Mutating a nanobody against a Ramlibacter copper-binding protein

The target is a copper-binding protein from Ramlibacter, or possibly one domain of it.

Target sequence: MAAAFQVQVDAHALTLPVESQGAIQVAQATPPFVNAEVTEVDESAGLVTLQHEDIPNLNMPAMVMPFEVADKKMLQGLKAGDRIRAQFDTVDGKMLLIRLERAR

The binder is a nanobody, starting from this sequence: QVQLQESGGGLVQPGGSLRLSCAASGFTFRILVMGWFRQAPGKEREFVAASLPRKGITNYADSVKGRFTISTDNAKNTVYLQMNSLNSGDTAVYYCAALVVLRLPGLPPVGYWYWGQGTQVTVSS

Structure prediction before any mutation:
Amino acid sequence: MAAAFQVQVDAHALTLPVESQGAIQVAQATPPFVNAEVTEVDESAGLVTLQHEDIPNLNMPAMVMPFEVADKKMLQGLKAGDRIRAQFDTVDGKMLLIRLERAR
Amino acid sequence: QVQLQESGGGLVQPGGSLRLSCAASGFTFRILVMGWFRQAPGKEREFVAASLPRKGITNYADSVKGRFTISTDNAKNTVYLQMNSLNSGDTAVYYCAALVVLRLPGLPPVGYWYWGQGTQVTVSS
């Protein structure tokens, strides 16, 4: 199994996705939704503090942690005590909350 | 803008101890989190410990609870990781990480993660 070389470095060098390898295709697994409770919101800084479950795709266990959100508008109306489901991803080296939904 | 400098890594025997330090410097910022992640060869980076100094909260990965202690010196913007009872599973590059709020003149505040360059911890007999 080689780095297949073209996924991480040359994905854009392929003309069309006609020569896809299953394990080296650019398709990424959708990040899982993780249950969390909001403990604090700093809407102006784009930050939310969560008591969250394990976040498998960040290798992060359940804890209380602030996160940067992908878009400050995601925090509108959110307050301490709210229960949410959230997706996280690493974008350009940053651990971001990329989606949230009210759970209750 | 913000720089993190780790120190204190090295070679240690099983059962031994090490203390890592990480100091933050740079532009005007407020630190929300200081913590440690680690990456062993061929493995994904994983969480180790974090301190939320203004809330008095500490968090640990299950694999290090009871053996590692995180602490902070807020006046120096420095976090420490005391690692006791080390075993071969603790061999890794340890990265300091910080989540800060940057305050630049005329701009809204922004939260941002910063990472250090890493310090090697090797546990071997």
């Amino acid at each position: 199994m080689a780095a297949a070389f073209q996924v991480q470095v040359d994905a854009h060098a392929l003309t069309l996705p006609v020569e896809s390898q299953g394990a080296i295709q650019v398709a990424q697994a959708t990040p899982p939704f993780v249950n969390a409770e909001v403990t604090e919101v700093d809407e102006s800084a784009g930050l939310v503090t969560l008591q969250h479950e394990d976040i498998p795709n960040l290798n992060m266990p359940a804890m209380v942690m602030p996160f940067e959100v992908a878009d400050k508008k995601m925090l509108q109306g959110l307050k301490a005590g709210d229960r949410i489901r959230a997706q996280f991803d690493t974008v350009d080296g940053k651990m971001l909350l990329i989606r949230l939904e009210r759970a209750r | 803008q913000v720089q993190l400098q780790e120190s204190g890594g090295g070679l240690v025997q099983p059962g031994g101890s090490l203390r890592l330090s990480c100091a933050a410097s740079g532009f005007t910022f407020r630190i929300l989190v200081m913590g440690w992640f680690r990456q062993a060869p061929g493995k994904e980076r994983e969480f180790v410990a974090a301190s939320l100094p203004r809330k008095g909260i500490t968090n640990y990965a299950d694999s290090v609870k009871g053996r590692f202690t995180i602490s902070t010196d807020n006046a120096k913007n420095t976090v420490y990781l005391q690692m006791n009872s080390l075993n071969s599973g603790d061999t890794a590059v340890y990265y300091c990480a910080a989540l800060v709020v940057l305050r630049l003149p005329g701009l809204p505040p922004v939260g941002y993660w910063y990472w250090g360059q890493g310090t090697q911890v090797t546990v071997s007999s």

The site spans the target's strand from Met63 to Glu68, the loop before it, and neighbouring stretches around Thr39 to Thr49, Lys72 and Met95. Numbering is sequential along each chain, with no antibody scheme. All structures and effects on binding here are computed estimates, and none has been measured. Each mutant is made from, and compared with, the best design so far, called the template.

Mutant 1 is L32R/K55R. Binder Leu32 in CDR1 grazes target Leu47 and Pro66, and Lys55 in CDR2 forms a salt bridge with target Glu40. What do arginines do here?

Result: Predicted binding is stronger, and this becomes the template. Arg32 forms a salt bridge with target Asp42 and packs on Leu47, while Arg55 keeps the Glu40 bridge and hydrogen-bonds to Thr39. Long, positive side chains plausibly suit this acidic patch, though either mutation could be responsible.

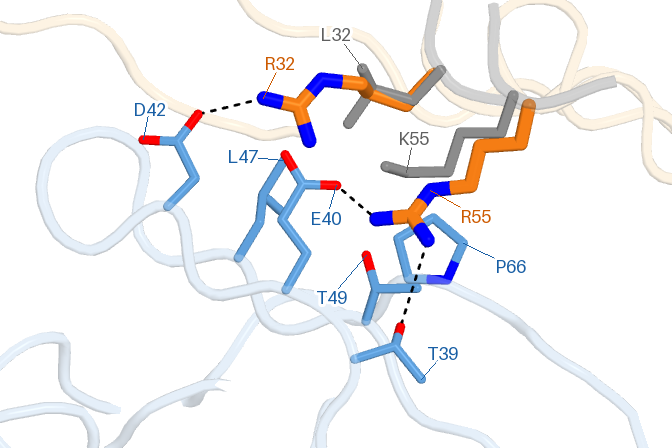
L32R and K55R near target Thr39, Glu40, Asp42 and Leu47, with old side chains gray, new ones orange and target residues blue. Dashes in these pictures mark polar contacts in a single prediction; some don't hold up in repeat predictions, and the text doesn't count them.

Mutant 2 is R32F/A50Y. Binder Arg32 contacts target Asp42 and Leu47, and Ala50 in CDR2 lightly touches target Met65. How do aromatic rings fare?

Result: The mutant is expected to be a much weaker binder, and the template stays. No reliable complex emerges. Phenylalanine cannot form the salt bridge and tyrosine may crowd target Met65, but their effects cannot be separated.

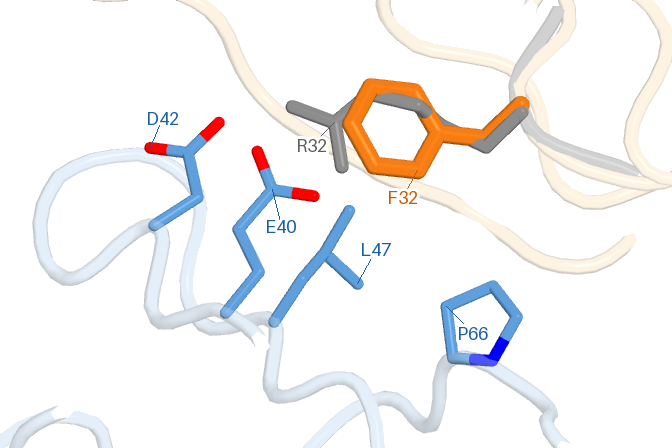
R32F overlaid on the template's pose, near target Glu40, Asp42, Leu47 and Pro66.

Mutant 3 is R32K/R55Y. Binder Arg32 pairs with target Asp42, and Arg55 with target Thr39 and Glu40. What follows from exchanging both?

Result: The pair is predicted to weaken binding and is dropped. The binder shifts, Lys32 only brushes target Glu40 and Leu47, and Tyr55 hydrogen-bonds to Glu40 and packs on Thr49. The loss of these salt bridges, along with framework hydrogen bonds to target Asn59 and Gly93, probably contributes.

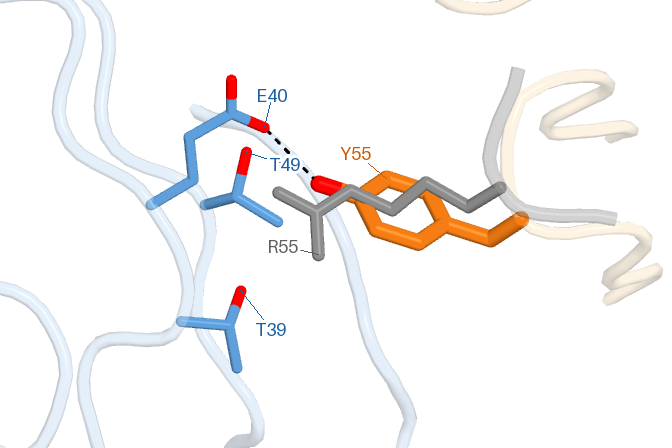
R55Y beside target Thr39, Glu40 and Thr49.

Mutant 4 is L52H/Y112F. Binder Leu52 in CDR2 rests on target Met65 and Pro66, while Tyr112 in CDR3 hardly meets target Glu68 and Lys94. How does binding respond?

Result: Predicted binding is far weaker, with no dependable placement, so the template is unchanged. Polar histidine may suit the hydrophobic strand poorly, although Phe112 cannot be excluded as a cause.

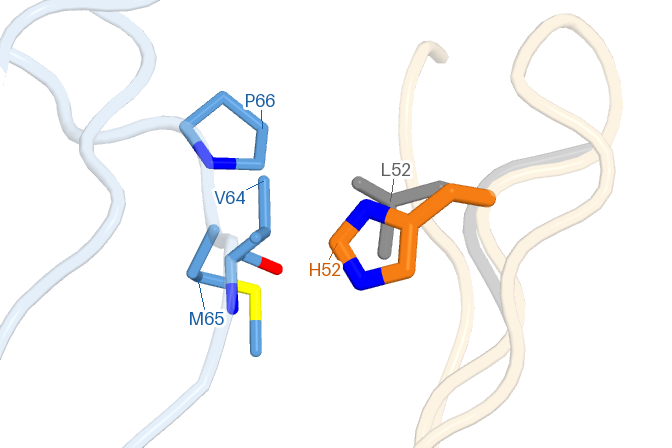
L52H overlaid on the template's pose, near target Val64, Met65 and Pro66.

Mutant 5 is G106D/P109D, both in CDR3. Binder Gly106 has no lasting contact, while Pro109 packs on target Ser44 and bonds through its backbone to target Lys72. What does added negative charge do?

Result: This mutant is predicted to bind more tightly and becomes the template. Asp106 makes no steady contact. Asp109 keeps the backbone bond and packs on target Ala45, but sits near the like-charged Asp42. These contacts do not explain the gain.

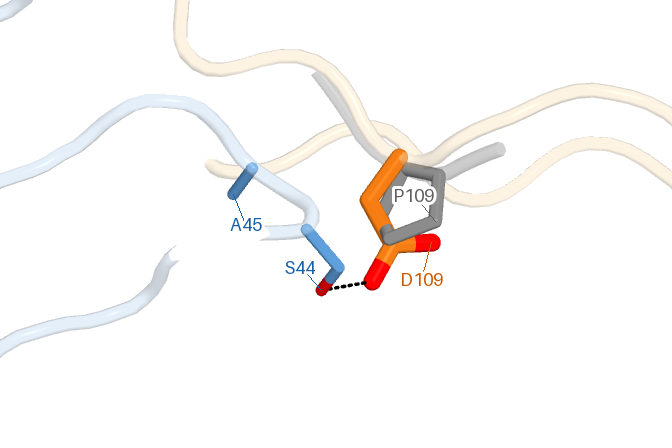
P109D beside target Ser44 and Ala45.

Mutant 6 is V101T. Binder Val101 in CDR3 packs on target Ala45. What happens when a hydroxyl replaces one methyl group?

Result: The mutation is predicted to be damaging and is not kept. Thr101 only skims target Ala45 and Leu47, although binder Trp113 gains packing on Met65. Since threonine and valine are similar in shape, this spot probably prefers a nonpolar side chain.

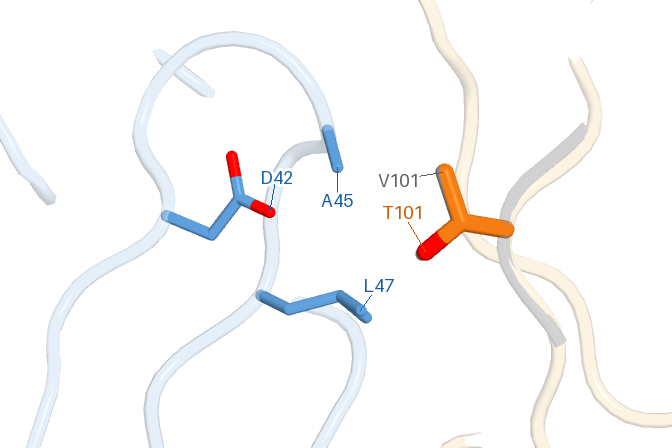
V101T near target Asp42, Ala45 and Leu47.

Mutant 7 is D109H/W113L. Binder Asp109 contacts target Ala45 and Lys72 near Asp42, and Trp113 in CDR3 packs on target Met95. What is the effect?

Result: Much weaker binding is predicted, and the template stands. The binder finds no convincing position. Leucine may be too small to replace the tryptophan ring, but His109 could also be responsible.

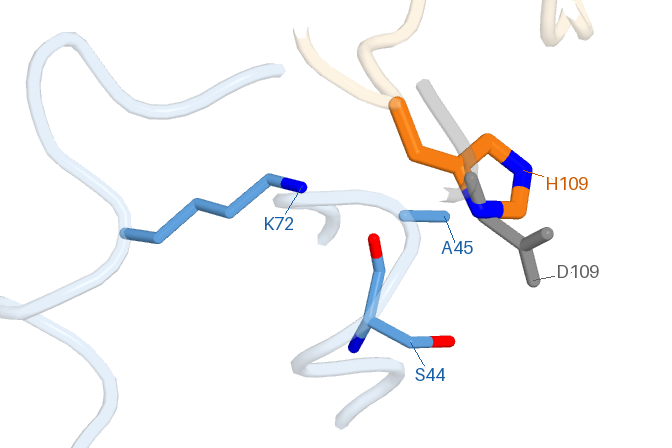
D109H near target Ser44, Ala45 and Lys72.

Mutant 8 is Y112S. Binder Tyr112 makes only glancing contact with target Glu68 and Lys94. How does a small polar residue compare?

Result: The mutation is predicted to be advantageous and joins the template. Ser112 hydrogen-bonds to target Lys94, binder Leu99 gains packing on Phe67, and Trp113 bonds to the backbone of Met95. Removing the bulky ring may let CDR3 settle closer.

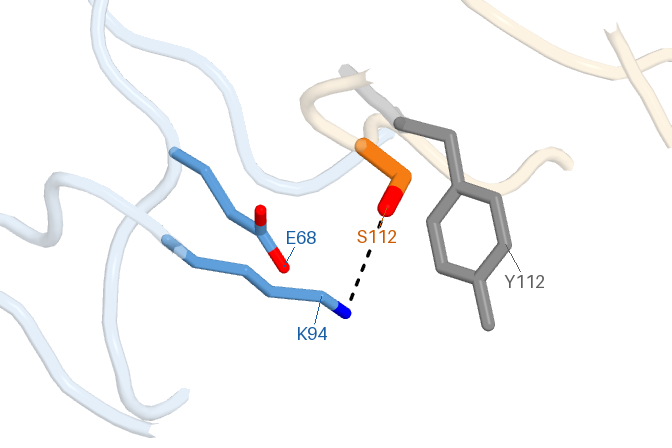
Y112S beside target Glu68 and Lys94.

Mutant 9 is V33A/L99A/V110K. Binder Val33 in CDR1 packs on target Met65 and Pro66. In CDR3, Leu99 packs on target Leu47, Pro66 and Phe67, and Val110 grazes Ala45. How do the three mutations fare together?

Result: The mutant is expected to be a stronger binder and becomes the template. Both alanines still touch target Pro66, and Lys110 forms a salt bridge with Glu68, despite lying near Lys94. Binder Ser112 now bonds to Glu68, and Trp113 gains Met65 packing and trades its backbone bond from Met95 to Pro66. The new charge pair and resettled tryptophan may both help, but no mutation is isolated.

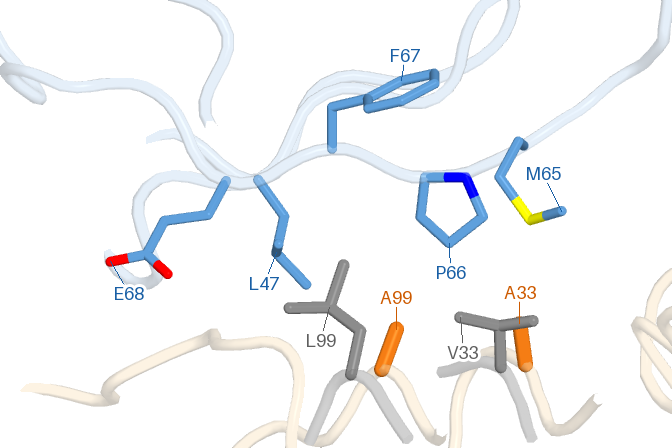
L99A and V33A near target Leu47, Met65, Pro66 and Phe67.

Mutant 10 is N59D/W113G. Binder Asn59 in CDR2 packs on target Met63 and hydrogen-bonds to the Val64 backbone, while Trp113 covers target Met65, Pro66 and Met95. What do these substitutions do?

Result: They are predicted to be severely damaging and are discarded. No trustworthy complex forms. Glycine removes a large packing surface and aspartate lacks asparagine's hydrogen-bond donor, so either could account for it.

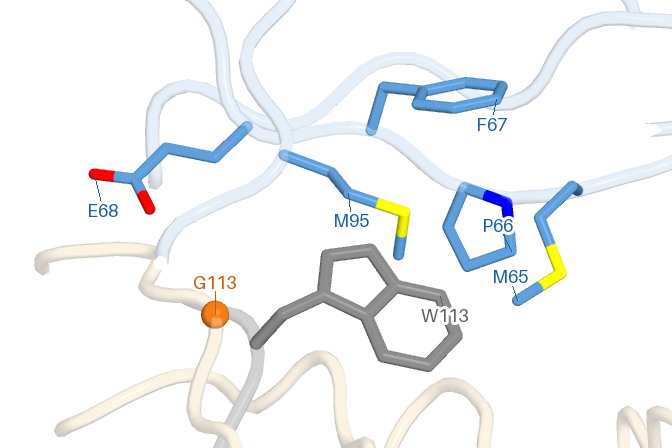
W113G near target Met65, Pro66 and Met95.

Mutant 11 is R32G/L52I/V101A. Binder Arg32 now bridges to target Glu40 and Asp42, Leu52 packs on target Val64 and Pro66, and Val101 on Ala45. Where does this combination lead?

Result: The mutant is predicted to bind far more weakly, with an uncertain pose, and the template remains. Losing charge and packing while reshaping position 52 may be too much at once.

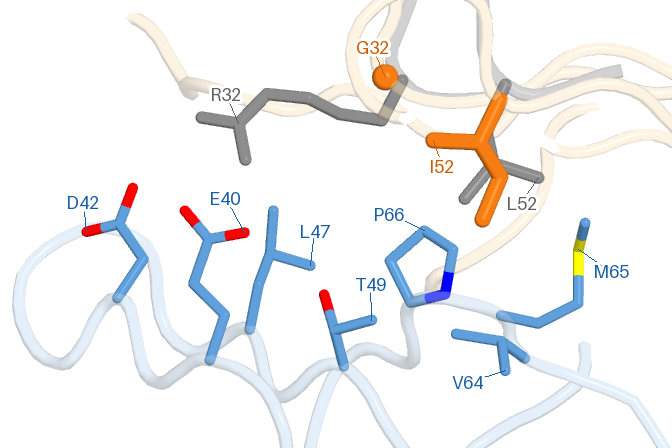
L52I and R32G near target Glu40, Asp42, Val64 and Pro66.

Mutant 12 is R32I/V101I. Binder Arg32 pairs with target Glu40 and Asp42, and Val101 touches target Ala45. How do isoleucines compare?

Result: The pair is predicted to be tolerated, without a gain, so the template stays. Ile32 packs on target Leu47 and Pro66, and Ile101 on Ala45 and Leu47. Added hydrophobic contact may offset the lost salt bridges.

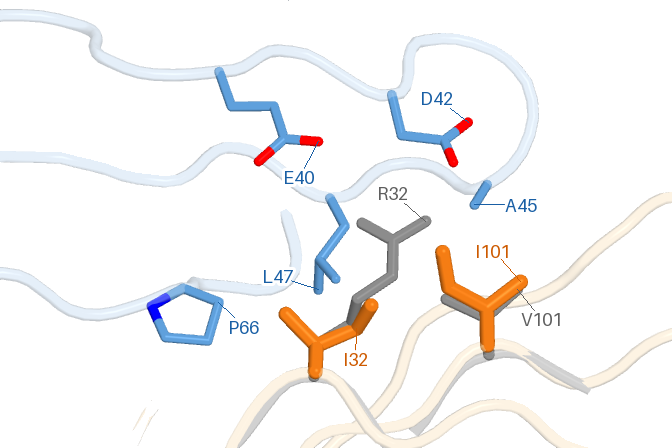
R32I and V101I near target Asp42, Ala45, Leu47 and Pro66.

Mutant 13 is N59L. Binder Asn59 lies on target Met63 and bonds to the Val64 backbone. What does a similarly sized nonpolar residue do?

Result: It is predicted to weaken binding greatly and is not adopted. Leu59 still packs on target Met63 but cannot make the hydrogen bond. Binder Phe47 also loses its backbone bond to target Asn59, and Ile57 its packing on Val64. The missing bond at binder position 59 probably helps align this whole edge.

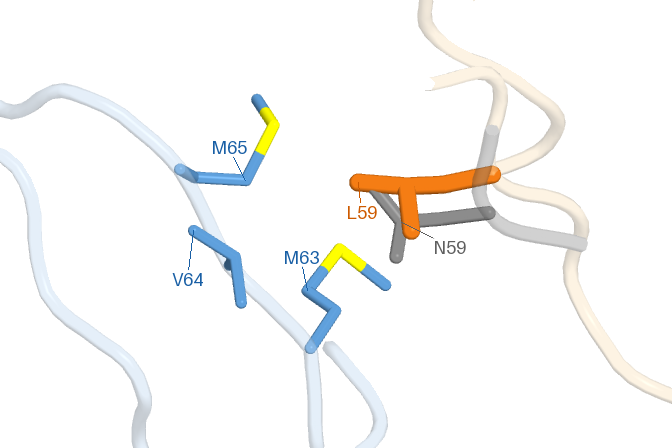
N59L beside target Met63, Val64 and Met65.

Mutant 14 is R55Q/S112T. Binder Arg55 engages target Thr39 and Glu40, and Ser112 hydrogen-bonds to target Glu68. How does binding respond?

Result: Predicted binding is about the same, and the template is retained. Gln55 hydrogen-bonds to target Glu40 and Thr112 to Glu68, so neutral polar contacts appear sufficient here.

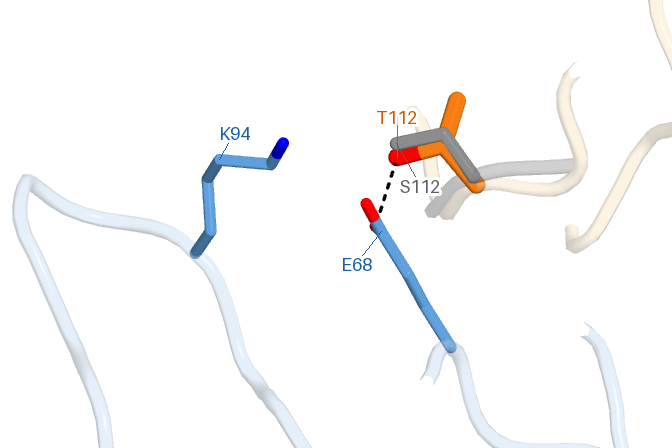
S112T beside target Glu68 and Lys94.

Mutant 15 is N59Y. Binder Asn59 contacts target Met63 and the Val64 backbone. What happens with a large aromatic residue?

Result: Tyrosine is predicted to be tolerated but does not displace the template. It packs on target Met63 and Val64 and keeps the hydrogen bond to the Val64 backbone, while some nearby packing on Met65 and Pro66 is lost. The contrast with leucine suggests that this bond matters more than size.

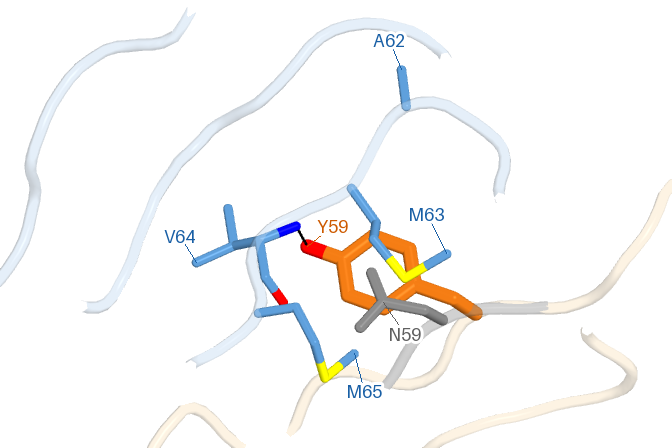
N59Y near target Met63, Val64 and Met65.

Mutant 16 is S112A. Binder Ser112 hydrogen-bonds to target Glu68. What does removing its hydroxyl do?

Result: Little change in binding is predicted, and serine stays. Ala112 only brushes target Leu47 and Glu68. The hydrogen bond seems dispensable, which suggests that Y112S helps mainly by removing bulk.

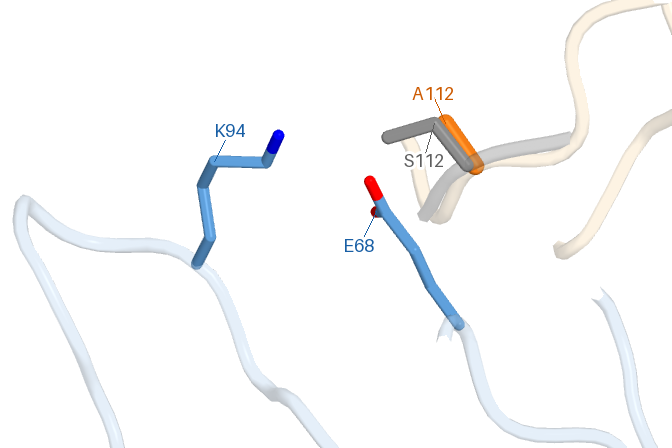
S112A beside target Glu68 and Lys94.

Mutant 17 is R32L/P108A/G111T. Binder Arg32 bridges to target Glu40 and Asp42. In CDR3, Pro108 grazes target Lys72, and Gly111 pairs backbone to backbone with target Ala45. How does the trio fare?

Result: The mutant is expected to be a weaker binder and is set aside. Leu32 packs on target Leu47 and Pro66, Ala108 makes little contact, and Thr111 keeps the backbone pairing while adding a bond to Ala45 and packing on Leu47. However, binder Ala50 loses Met65 and Val101 loses Ala45. Since Ile32 is tolerated in mutant 12, the lost salt bridges may not be the whole explanation.

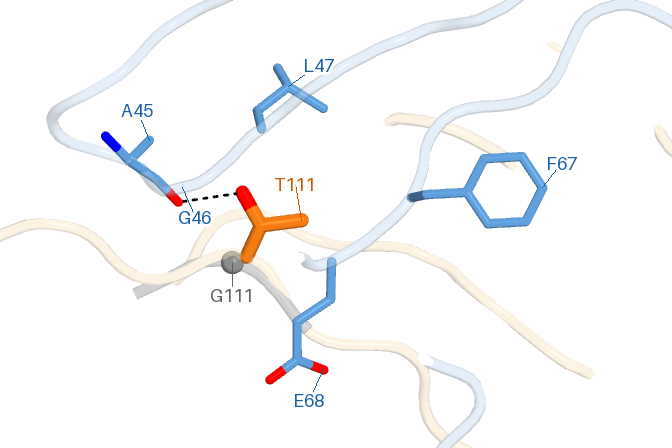
G111T near target Ala45, Leu47 and Glu68.

Mutant 18 is R32P/A99L. Binder Arg32 pairs with target Glu40 and Asp42, and Ala99 rests on target Pro66. What is the effect?

Result: Predicted binding is essentially unchanged, so the template holds. Pro32 scarcely touches target Leu47, while Leu99 packs on Leu47 and Pro66. Binder Arg30 takes up a salt bridge with Asp42, which may compensate for the missing Arg32.

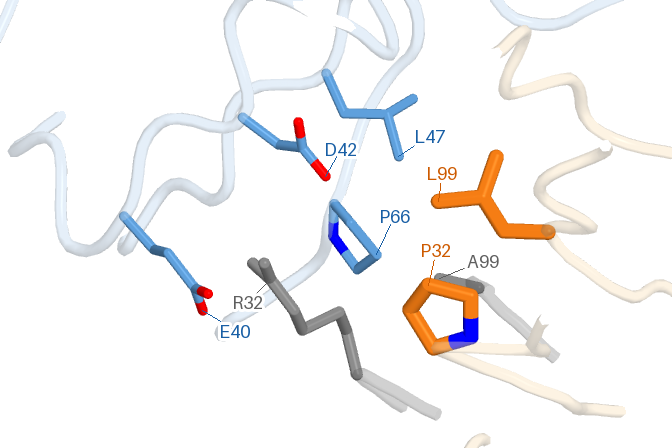
R32P and A99L near target Glu40, Asp42, Leu47 and Pro66.

Mutant 19 is N59S/G111L. Binder Asn59 contacts target Met63 and the Val64 backbone, and Gly111 bonds to the target's Ala45 backbone. What do these replacements do?

Result: The mutant is predicted to bind much more weakly and is not kept. Ser59 touches target Met63 but loses the Val64 bond, presumably being too short. Leu111 keeps its backbone bond and packs on Leu47, Phe67 and Glu68, while binder Ala99 and Ser112 lose their contacts. The missing Val64 bond and crowding by leucine could both contribute.

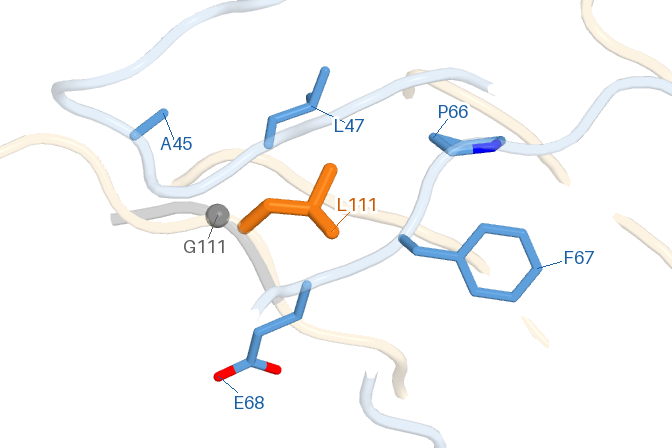
G111L near target Ala45, Leu47, Phe67 and Glu68.

The best design overall is mutant 9, which carries L32R/V33A/K55R/L99A/G106D/P109D/V110K/Y112S. It has a confidently modelled interface and is predicted to bind much more tightly than the start.

Its sequence is: QVQLQESGGGLVQPGGSLRLSCAASGFTFRIRAMGWFRQAPGKEREFVAASLPRRGITNYADSVKGRFTISTDNAKNTVYLQMNSLNSGDTAVYYCAAAVVLRLPDLPDKGSWYWGQGTQVTVSS

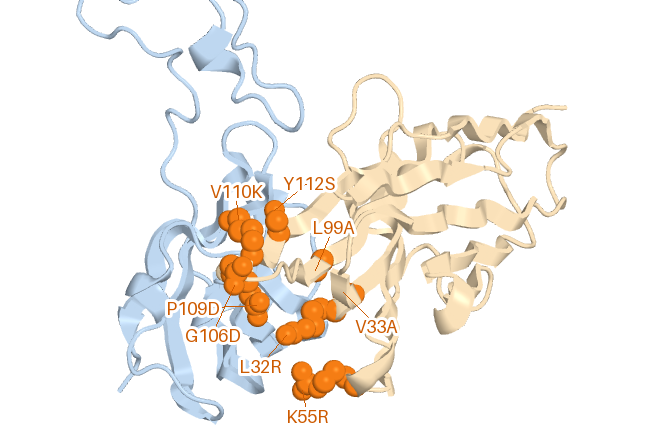
The final complex, with the target pale blue, the binder pale orange and side chains that differ from the start as orange spheres.

For this target, the predictions favor hydrophobic cover over its Met60 to Pro66 stretch and Met95, supplied by binder Phe37, Phe47, Leu52, Ile57 and Trp113. Backbone bonds from binder Phe47 to target Asn59 and from Gly111 to target Ala45 hold the edges. Binder position 59 should hydrogen-bond to the target's Val64 backbone, as asparagine and tyrosine do. Position 101 suits valine or isoleucine, and 112 a small residue.

Around this core, the predictions favor binder arginines at 32 and 55 facing target Glu40 and Asp42, although some neutral replacements do about as well, and Lys110 facing Glu68 belongs to a favored combination. They disfavor leucine at binder position 59, threonine at 101 and a return to tyrosine at 112. Replacing Leu52, Gly111 or Trp113 also looks risky, though the evidence comes only from mutants with several mutations.